# Mutating a minibinder against a Clostridium argentinense protein

The target is a helix-turn-helix family protein from Clostridium argentinense.

Target sequence: MSQDFTYGEYIKRERKKRNWSLKLLAAKLDVSLTYLADVENNRRYAFPEEKLLLLAEIFGITSNIKEYNLYLDLAAETRNTVPLDVEKFMLKNRELILFIRKLANKQFISEEYVSEILKNIKF

Starting minibinder: SPASAAIAAALARTAERAIRVFLRIVTRRARGGGDDDDDEEEEDERDVREFKRLIKEYNRLYKAQ

The predicted pose of the binder on its target:
Amino acid sequence: MSQDFTYGEYIKRERKKRNWSLKLLAAKLDVSLTYLADVENNRRYAFPEEKLLLLAEIFGITSNIKEYNLYLDLAAETRNTVPLDVEKFMLKNRELILFIRKLANKQFISEEYVSEILKNIKF
Amino acid sequence: SPASAAIAAALARTAERAIRVFLRIVTRRARGGGDDDDDEEEEDERDVREFKRLIKEYNRLYKAQ
Repeated sequence: MSQDFTYGEYIKRERKKRNWSLKLLAAKLDVSLTYLADVENNRRYAFPEEKLLLLAEIFGITSNIKEYNLYLDLAAETRNTVPLDVEKFMLKNRELILFIRKLANKQFISEEYVSEILKNIKF
Repeated sequence: SPASAAIAAALARTAERAIRVFLRIVTRRARGGGDDDDDEEEEDERDVREFKRLIKEYNRLYKAQ
């Protein structure tokens, strides 16, 4: 855990900086007041993809790469999973998923396969 | 046997560590460090070396079980 606060604390802070009530932000996001309150107070996971991305747009952070990466990392931490952008990258590079699965299942991994996988991680 | 159980546990721990280092490499590369960021390149090289080391240990343990 490299972060000092949770996703819920992050979105609460960003809402309060803008002087927005829970009711106002819930309306902007098109979610119930209760659902937003639960997310802010760490009683529920971060929003699923559609609302997660909409909230980033509402906060105007998508053009700030460092802030956006932090936002996605915090959301992913609520589910103990990879950030959404990394997930989408891996779906486009399915061999990475297969490689991780081999390790997770304690299967044999050739050194040639490792070299090929590392070489093929693009960008 | 106790020896076999110790090898299996070590294999599992080494696999978990390898996965964590691999995911760190993937995340860094997916987000694209700037070409001008020497610290990010150094971190990538360090993680690649560590990952290769962990895979060698993993394979050693795999063959020993």

All structures and effects here come from computational prediction, and none has been confirmed by experiment.

## Helix 2 and its neighbors

What does F51W do to the starting design? Binder F51, in helix 2, rests against target F99, V114 and L118.

Predicted affinity falls, so the starting design remains the incumbent, the best design so far. W51 keeps those partners and adds target I117, but binder F22 and R29 lose target I121, and R29 loses its hydrogen bond to the target's L118 backbone. The larger ring probably nudges helix 1 out of place.

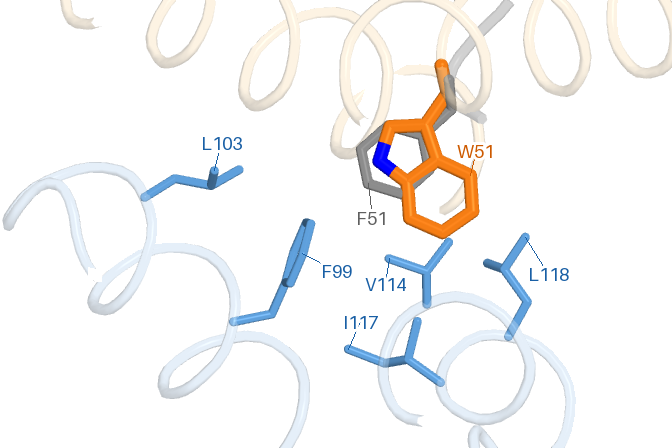
F51W beside target F99, V114, I117 and L118, with the old side chain gray, the new one orange and target residues blue. Throughout, dashed lines are the polar contacts of just the one model drawn; only those that persist from model to model count as bonds in the text.

How does K52R fare, given that binder K52 lies against target L118?

It is predicted to boost binding and joins the incumbent. R52 leans on target V114 and hydrogen-bonds to S115. Arginine's longer reach and broad polar tip may suit this mix of nonpolar and polar surface.

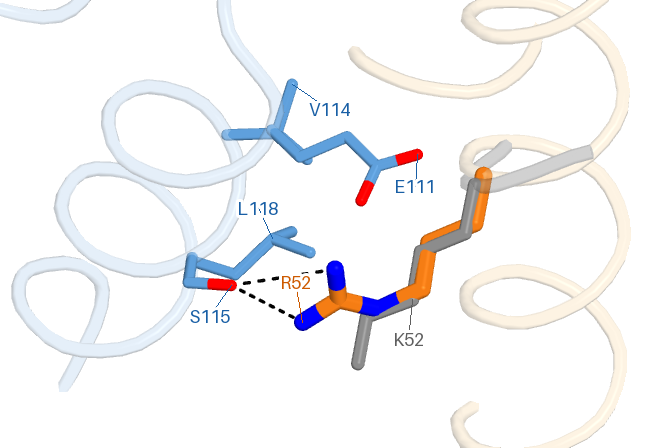
K52R with target E111, V114, S115 and L118.

What follows from L11T+A12L+F51V? In helix 1, binder L11 lies against target K106 and A12 grazes it, while F51 covers target F99, V114 and L118.

Predicted affinity drops steeply, and the variant is discarded. No reliable binding arrangement emerges, so there are no new contacts to inspect. Threonine and valine are smaller than the residues they replace and less suited to helices, which could matter, but no mutation can be singled out.

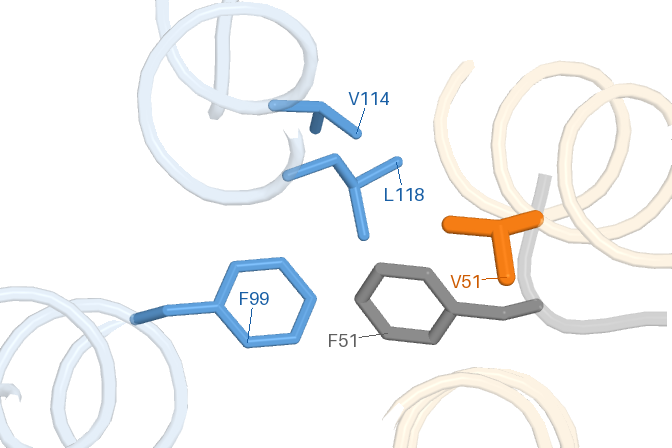
F51V with target F99, V114 and L118.

Does E41R matter, when binder E41 in helix 2 has no lasting contact with the target?

The variant is predicted to bind more tightly and becomes the incumbent. R41 only brushes target F123, too little to explain the gain. Putting a positive charge into a very acidic stretch of the binder may ease repulsion there.

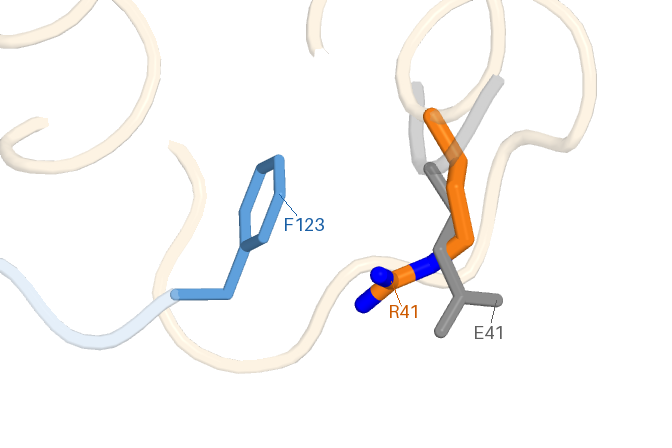
E41R with target F123.

What about K56R, where the binder's lysine just reaches target E111?

Predicted affinity is essentially unchanged, and the incumbent keeps K56. The arginine makes equally faint contact with target E111, consistent with one positive side chain standing in for another at the rim.

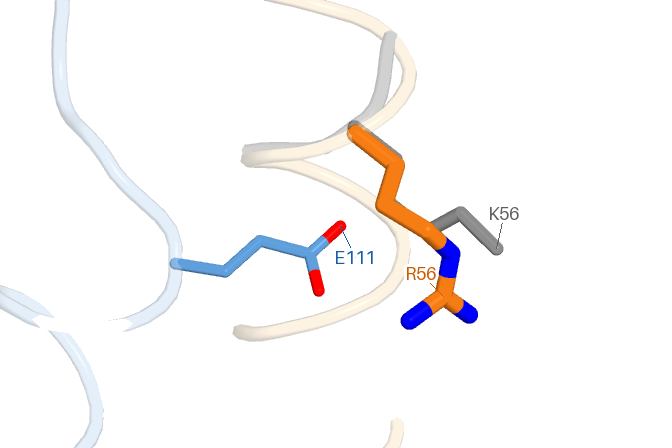
K56R with target E111.

How does the combination A30V+F51L+K56R perform? Binder A30, in helix 1, meets target F89; F51 meets target F99, V114 and L118; and K56 skims target E111.

The combination is computed to be favorable, and all three mutations are carried forward. V30 stays on target F89, L51 retains only target L118, and R56 settles against target E111. Binder Y58 gains a hydrogen bond to the target's K102 backbone, while binder I55 loses target L103. Valine may cover the F89 ring better, or leucine may let the helices reseat. K56R made little difference alone, but the credit cannot be divided further.

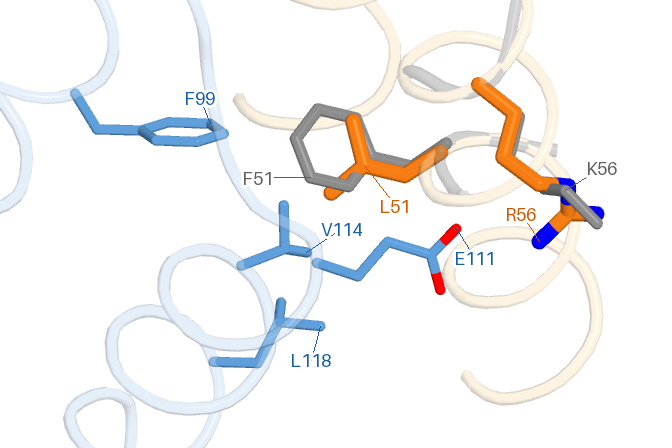
F51L and K56R with target F99, E111, V114 and L118.

Binder R52 now hydrogen-bonds to target S115. What happens with R52I?

Predicted affinity holds about level, and R52 stays. I52 rests on target V114, as does binder L51, and binder R56 forms a salt bridge with target E111. These contacts may offset the missing hydrogen bond, which appears to be replaceable.

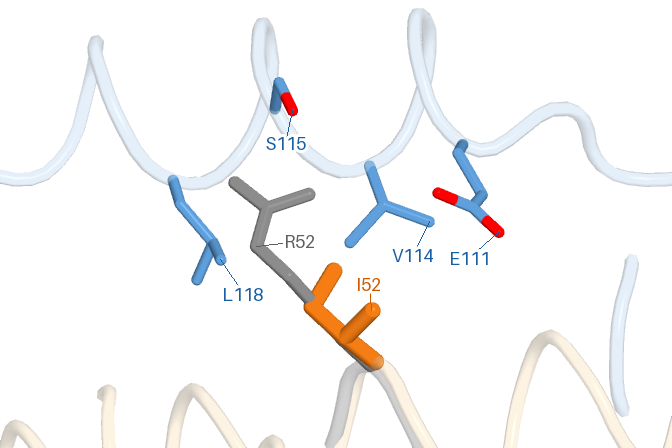
R52I with target E111, V114, S115 and L118.

What is the effect of Y58L? Binder Y58 lies among target L103, K106, Q107 and I109 and hydrogen-bonds to the backbone of K102 and Q107.

The variant is predicted to bind about as well as the incumbent, which retains Y58. L58 only grazes target L103 and Q107. However, binder R52 and R56 both form salt bridges with target E111, and binder K63 reaches target F108. Compensation is plausible, and a well-connected residue need not be indispensable.

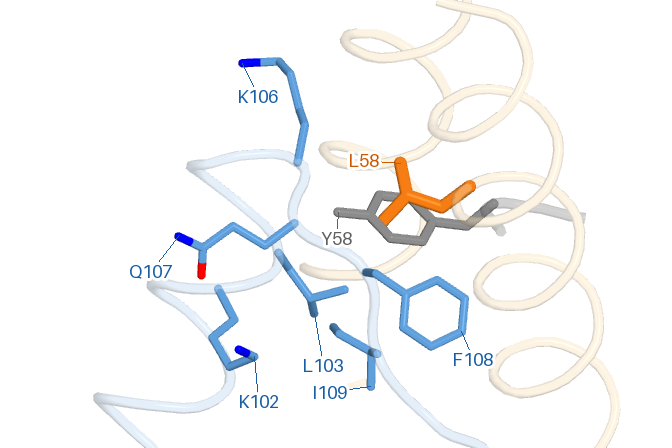
Y58L with target K102, L103, K106, Q107, F108 and I109.

## Helix 1 and the start of helix 2

How does F22M change things, with binder F22 nestled among target L96, F99, I100, I117 and I121?

It is predicted to diminish binding and is set aside. M22 keeps target L96 and F99 and reaches L118, but gives up I100, I117 and I121. Binder Y58 also loses its bond to the target's K102 backbone. A slim, flexible chain probably fills this hydrophobic hollow less well than a flat ring.

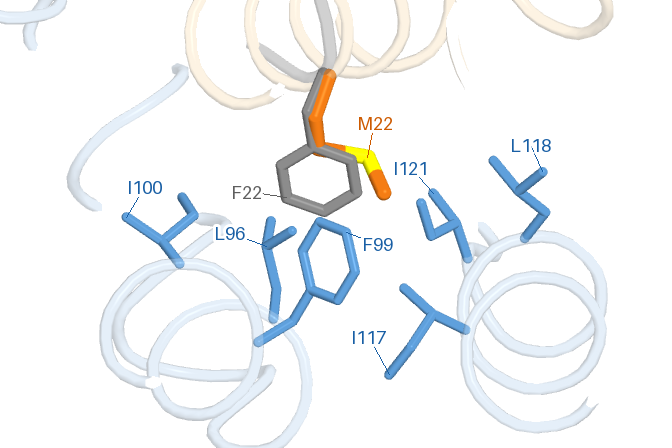
F22M with target L96, F99, I100, I117, L118 and I121.

What comes of L11A+R31A+E40D? Binder L11 touches target K106, R31 hydrogen-bonds to target N69 and forms salt bridges with D73 and D85, and E40 has no consistent partner.

The variant is predicted to bind far more weakly and is dropped. Its placement on the target is uncertain. Alanine cannot pair with the target's aspartates, making the loss of R31 a reasonable suspect, though the other mutations may contribute.

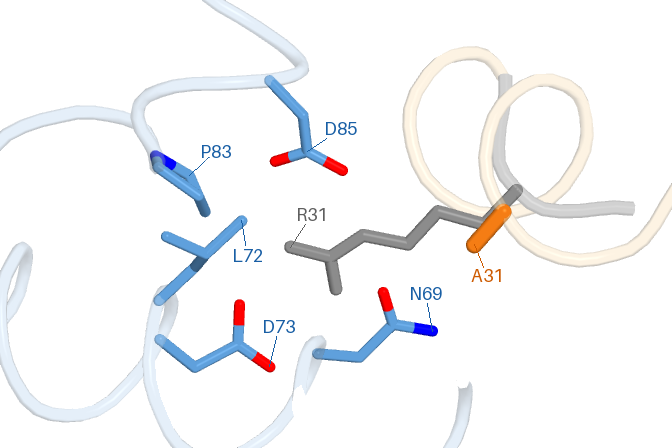
R31A, laid onto the incumbent's pose, with target N69, D73 and D85.

And V30F+D44R+L51Q? Binder V30 contacts target F89, D44 contacts target F123, and L51 contacts target L118.

This set is computed to be strongly unfavorable, leaving the incumbent in place. The prediction settles on no trustworthy complex. Phenylalanine might crowd target F89, glutamine brings a polar group to a greasy surface, and D44R reverses a charge; any of these could be responsible.

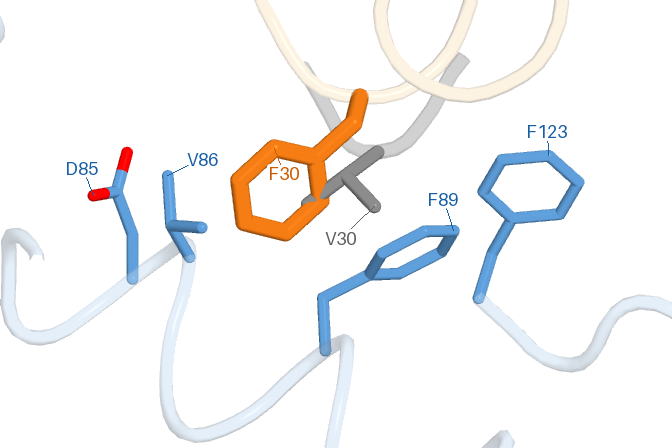
V30F with target D85, V86, F89 and F123.

## The C-terminal end of helix 2

Binder R56 rests against target E111. What does R56Y do?

Predicted binding hardly moves, and R56 is retained. Y56 makes only glancing contact with target E111. Since lysine, arginine and tyrosine perform similarly in single swaps, this position seems to depend little on charge.

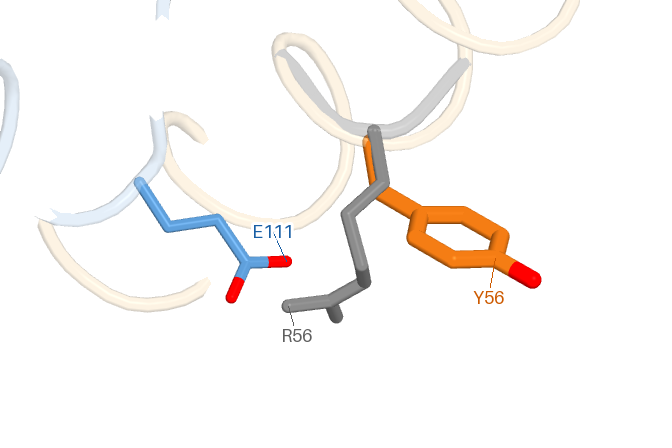
R56Y with target E111.

How about Y62F, where the binder's tyrosine lies along target K106, Q107 and F108?

The mutation is computed to be roughly neutral and is not adopted. F62 keeps the same partners, suggesting that the ring makes the contact and the hydroxyl adds little.

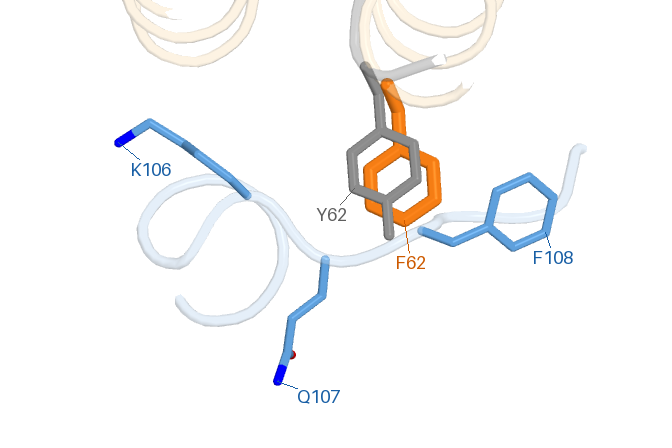
Y62F with target K106, Q107 and F108.

## Contacts across both helices

What does I25L bring, given that binder I25 in helix 1 touches target L118?

There is no clear change in predicted affinity, so I25 stays. L25 turns to target F123, and binder V48 reaches F123 too. Binder R29 gains target K122 but loses its bond to the L118 backbone, and binder F22 loses target I121. The gains and losses around the target's tail appear to cancel.

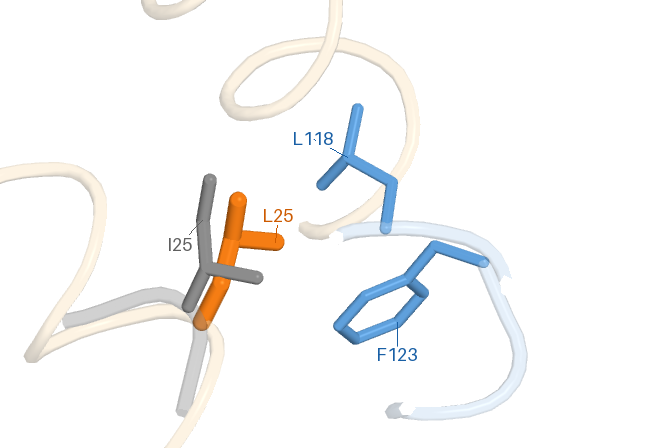
I25L with target L118 and F123.

How does A15R+I19F+R52Y compare with the incumbent? Binder A15 touches target L103, I19 touches target I100 and L103, and R52 hydrogen-bonds to target S115.

Predicted affinity falls sharply, and none of the mutations is kept. R15 hydrogen-bonds to the target's L103 backbone but brings its positive charge close to target K106. F19 retains only target I100, binder L11 loses target K106, and binder L23 loses target M90 and I100. Y52 spreads over target E111, V114 and L118 and bonds to the S115 backbone. Repulsion and crowding along helix 1 may outweigh those additions, although the mutations are not tested separately.

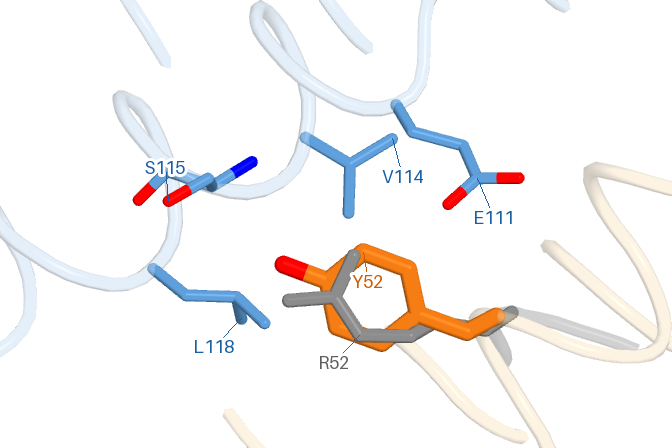
R52Y with target E111, V114, S115 and L118.

What happens with F22A, at the binder ring surrounded by target L96, F99, I100, I117 and I121?

The variant is predicted to bind more weakly, so F22 remains. A22 scarcely reaches target F99. Binder I55 picks up F99, as it does with F22M, but apparently cannot make up for the vacated space. Both substitutions point to the value of a ring that fills this hollow.

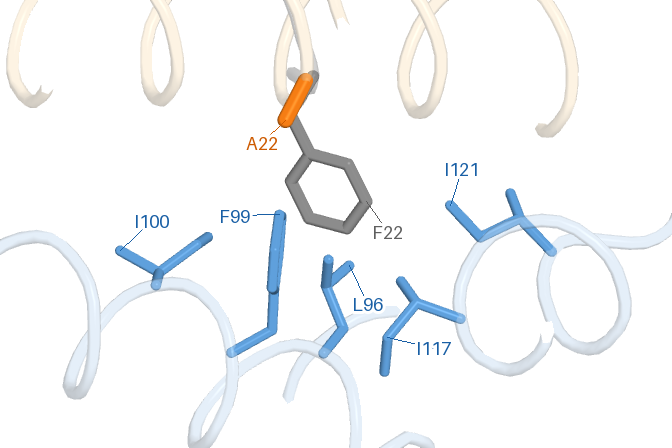
F22A with target L96, F99, I100, I117 and I121.

Binder A12 is just within reach of target K106. What is the result of A12E?

Predicted affinity stays about the same, and the incumbent keeps A12. E12 does form a salt bridge with target K106. Such pairs often contribute little at an exposed edge, where water competes for both charges.

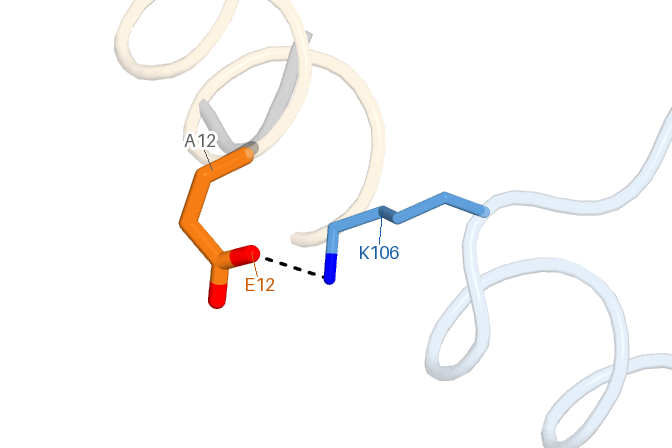
A12E with target K106.

Does L51I make a difference, with binder L51 resting on target L118?

Binding is predicted to be much the same, and L51 stays. I51 has only a light touch on target L118. Either of these medium-sized aliphatic side chains seems acceptable, without a need for extensive contact.

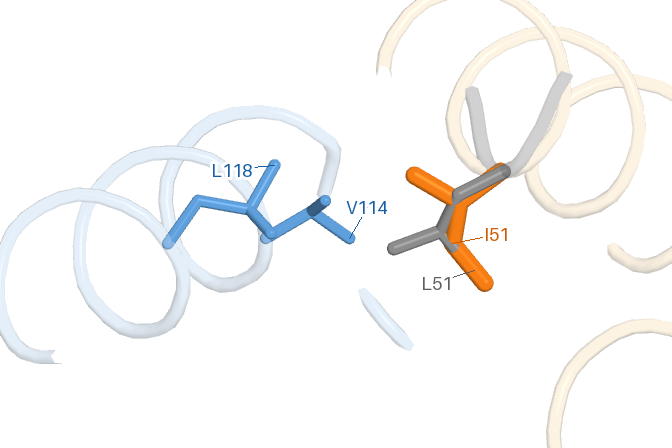
L51I with target V114 and L118.

What does A15I+T27M+R31F do? Binder A15 meets target L103, T27 meets target V86, and R31 engages target N69, D73 and D85.

It is predicted to diminish binding greatly and is rejected. No dependable docked structure results. Phenylalanine cannot replace arginine's salt bridges, which echoes the variant containing R31A, but added bulk at binder positions 15 and 27 could also be the cause.

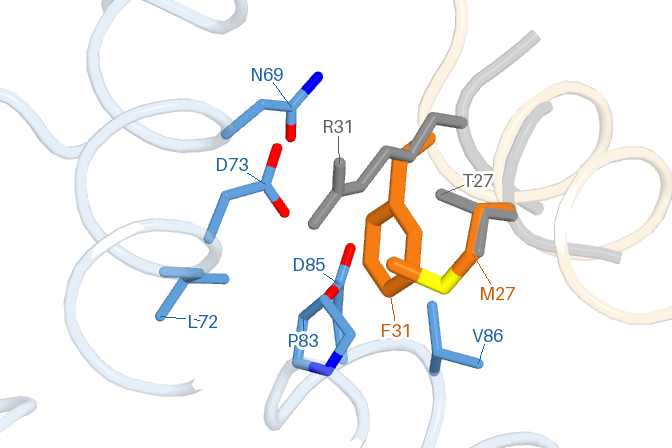
R31F and T27M, laid onto the incumbent's pose, with target N69, D73, D85 and V86.

## What the target asks of a binder

The best design carries A30V+E41R+F51L+K52R+K56R. It is predicted to bind far more tightly than the starting design, with a confidently modelled interface.

Final minibinder: SPASAAIAAALARTAERAIRVFLRIVTRRVRGGGDDDDDEREEDERDVRELRRLIREYNRLYKAQ

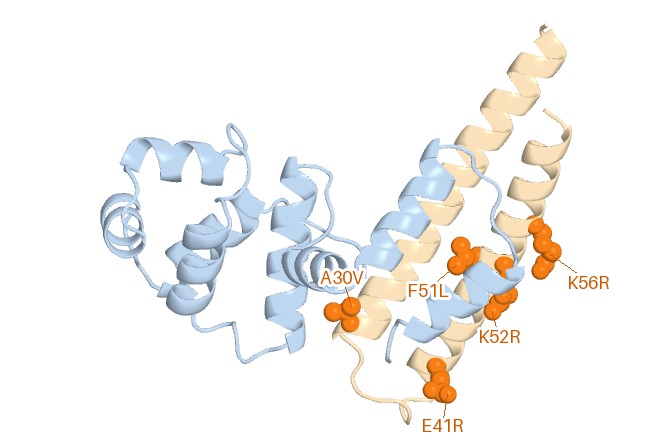
The final complex, with the target pale blue, the binder pale orange and side chains that differ from the start as orange spheres.

The predictions favor a hydrophobic face on binder helix 1, centered on F22 among target L96, F99, I100, I117 and I121. Phenylalanine there outperforms methionine and alanine. Binder A15, A18, I19, L23, V26 and V30 extend the face from target L103 to F89. At the helix's end, R31 pairs with target D73 and D85 and looks worth preserving, although it is only ever replaced alongside other mutations.

On helix 2, the predictions favor leucine or isoleucine at 51, arginine over glutamate at 41, and arginine over lysine at 52, where isoleucine serves about equally well. Binder I55, Y58, N59 and Y62 cover the target's loop around Q107 to I109 and nearby V114. Positions 56, 58 and 62 tolerate the swaps tried, as do 12 and 25 in helix 1.

The predictions argue against shrinking F22 or putting tryptophan at 51. More tentatively, because the evidence comes from combined mutations, they discourage removing R31, enlarging A15 or I19, and placing a positive charge beside target K106.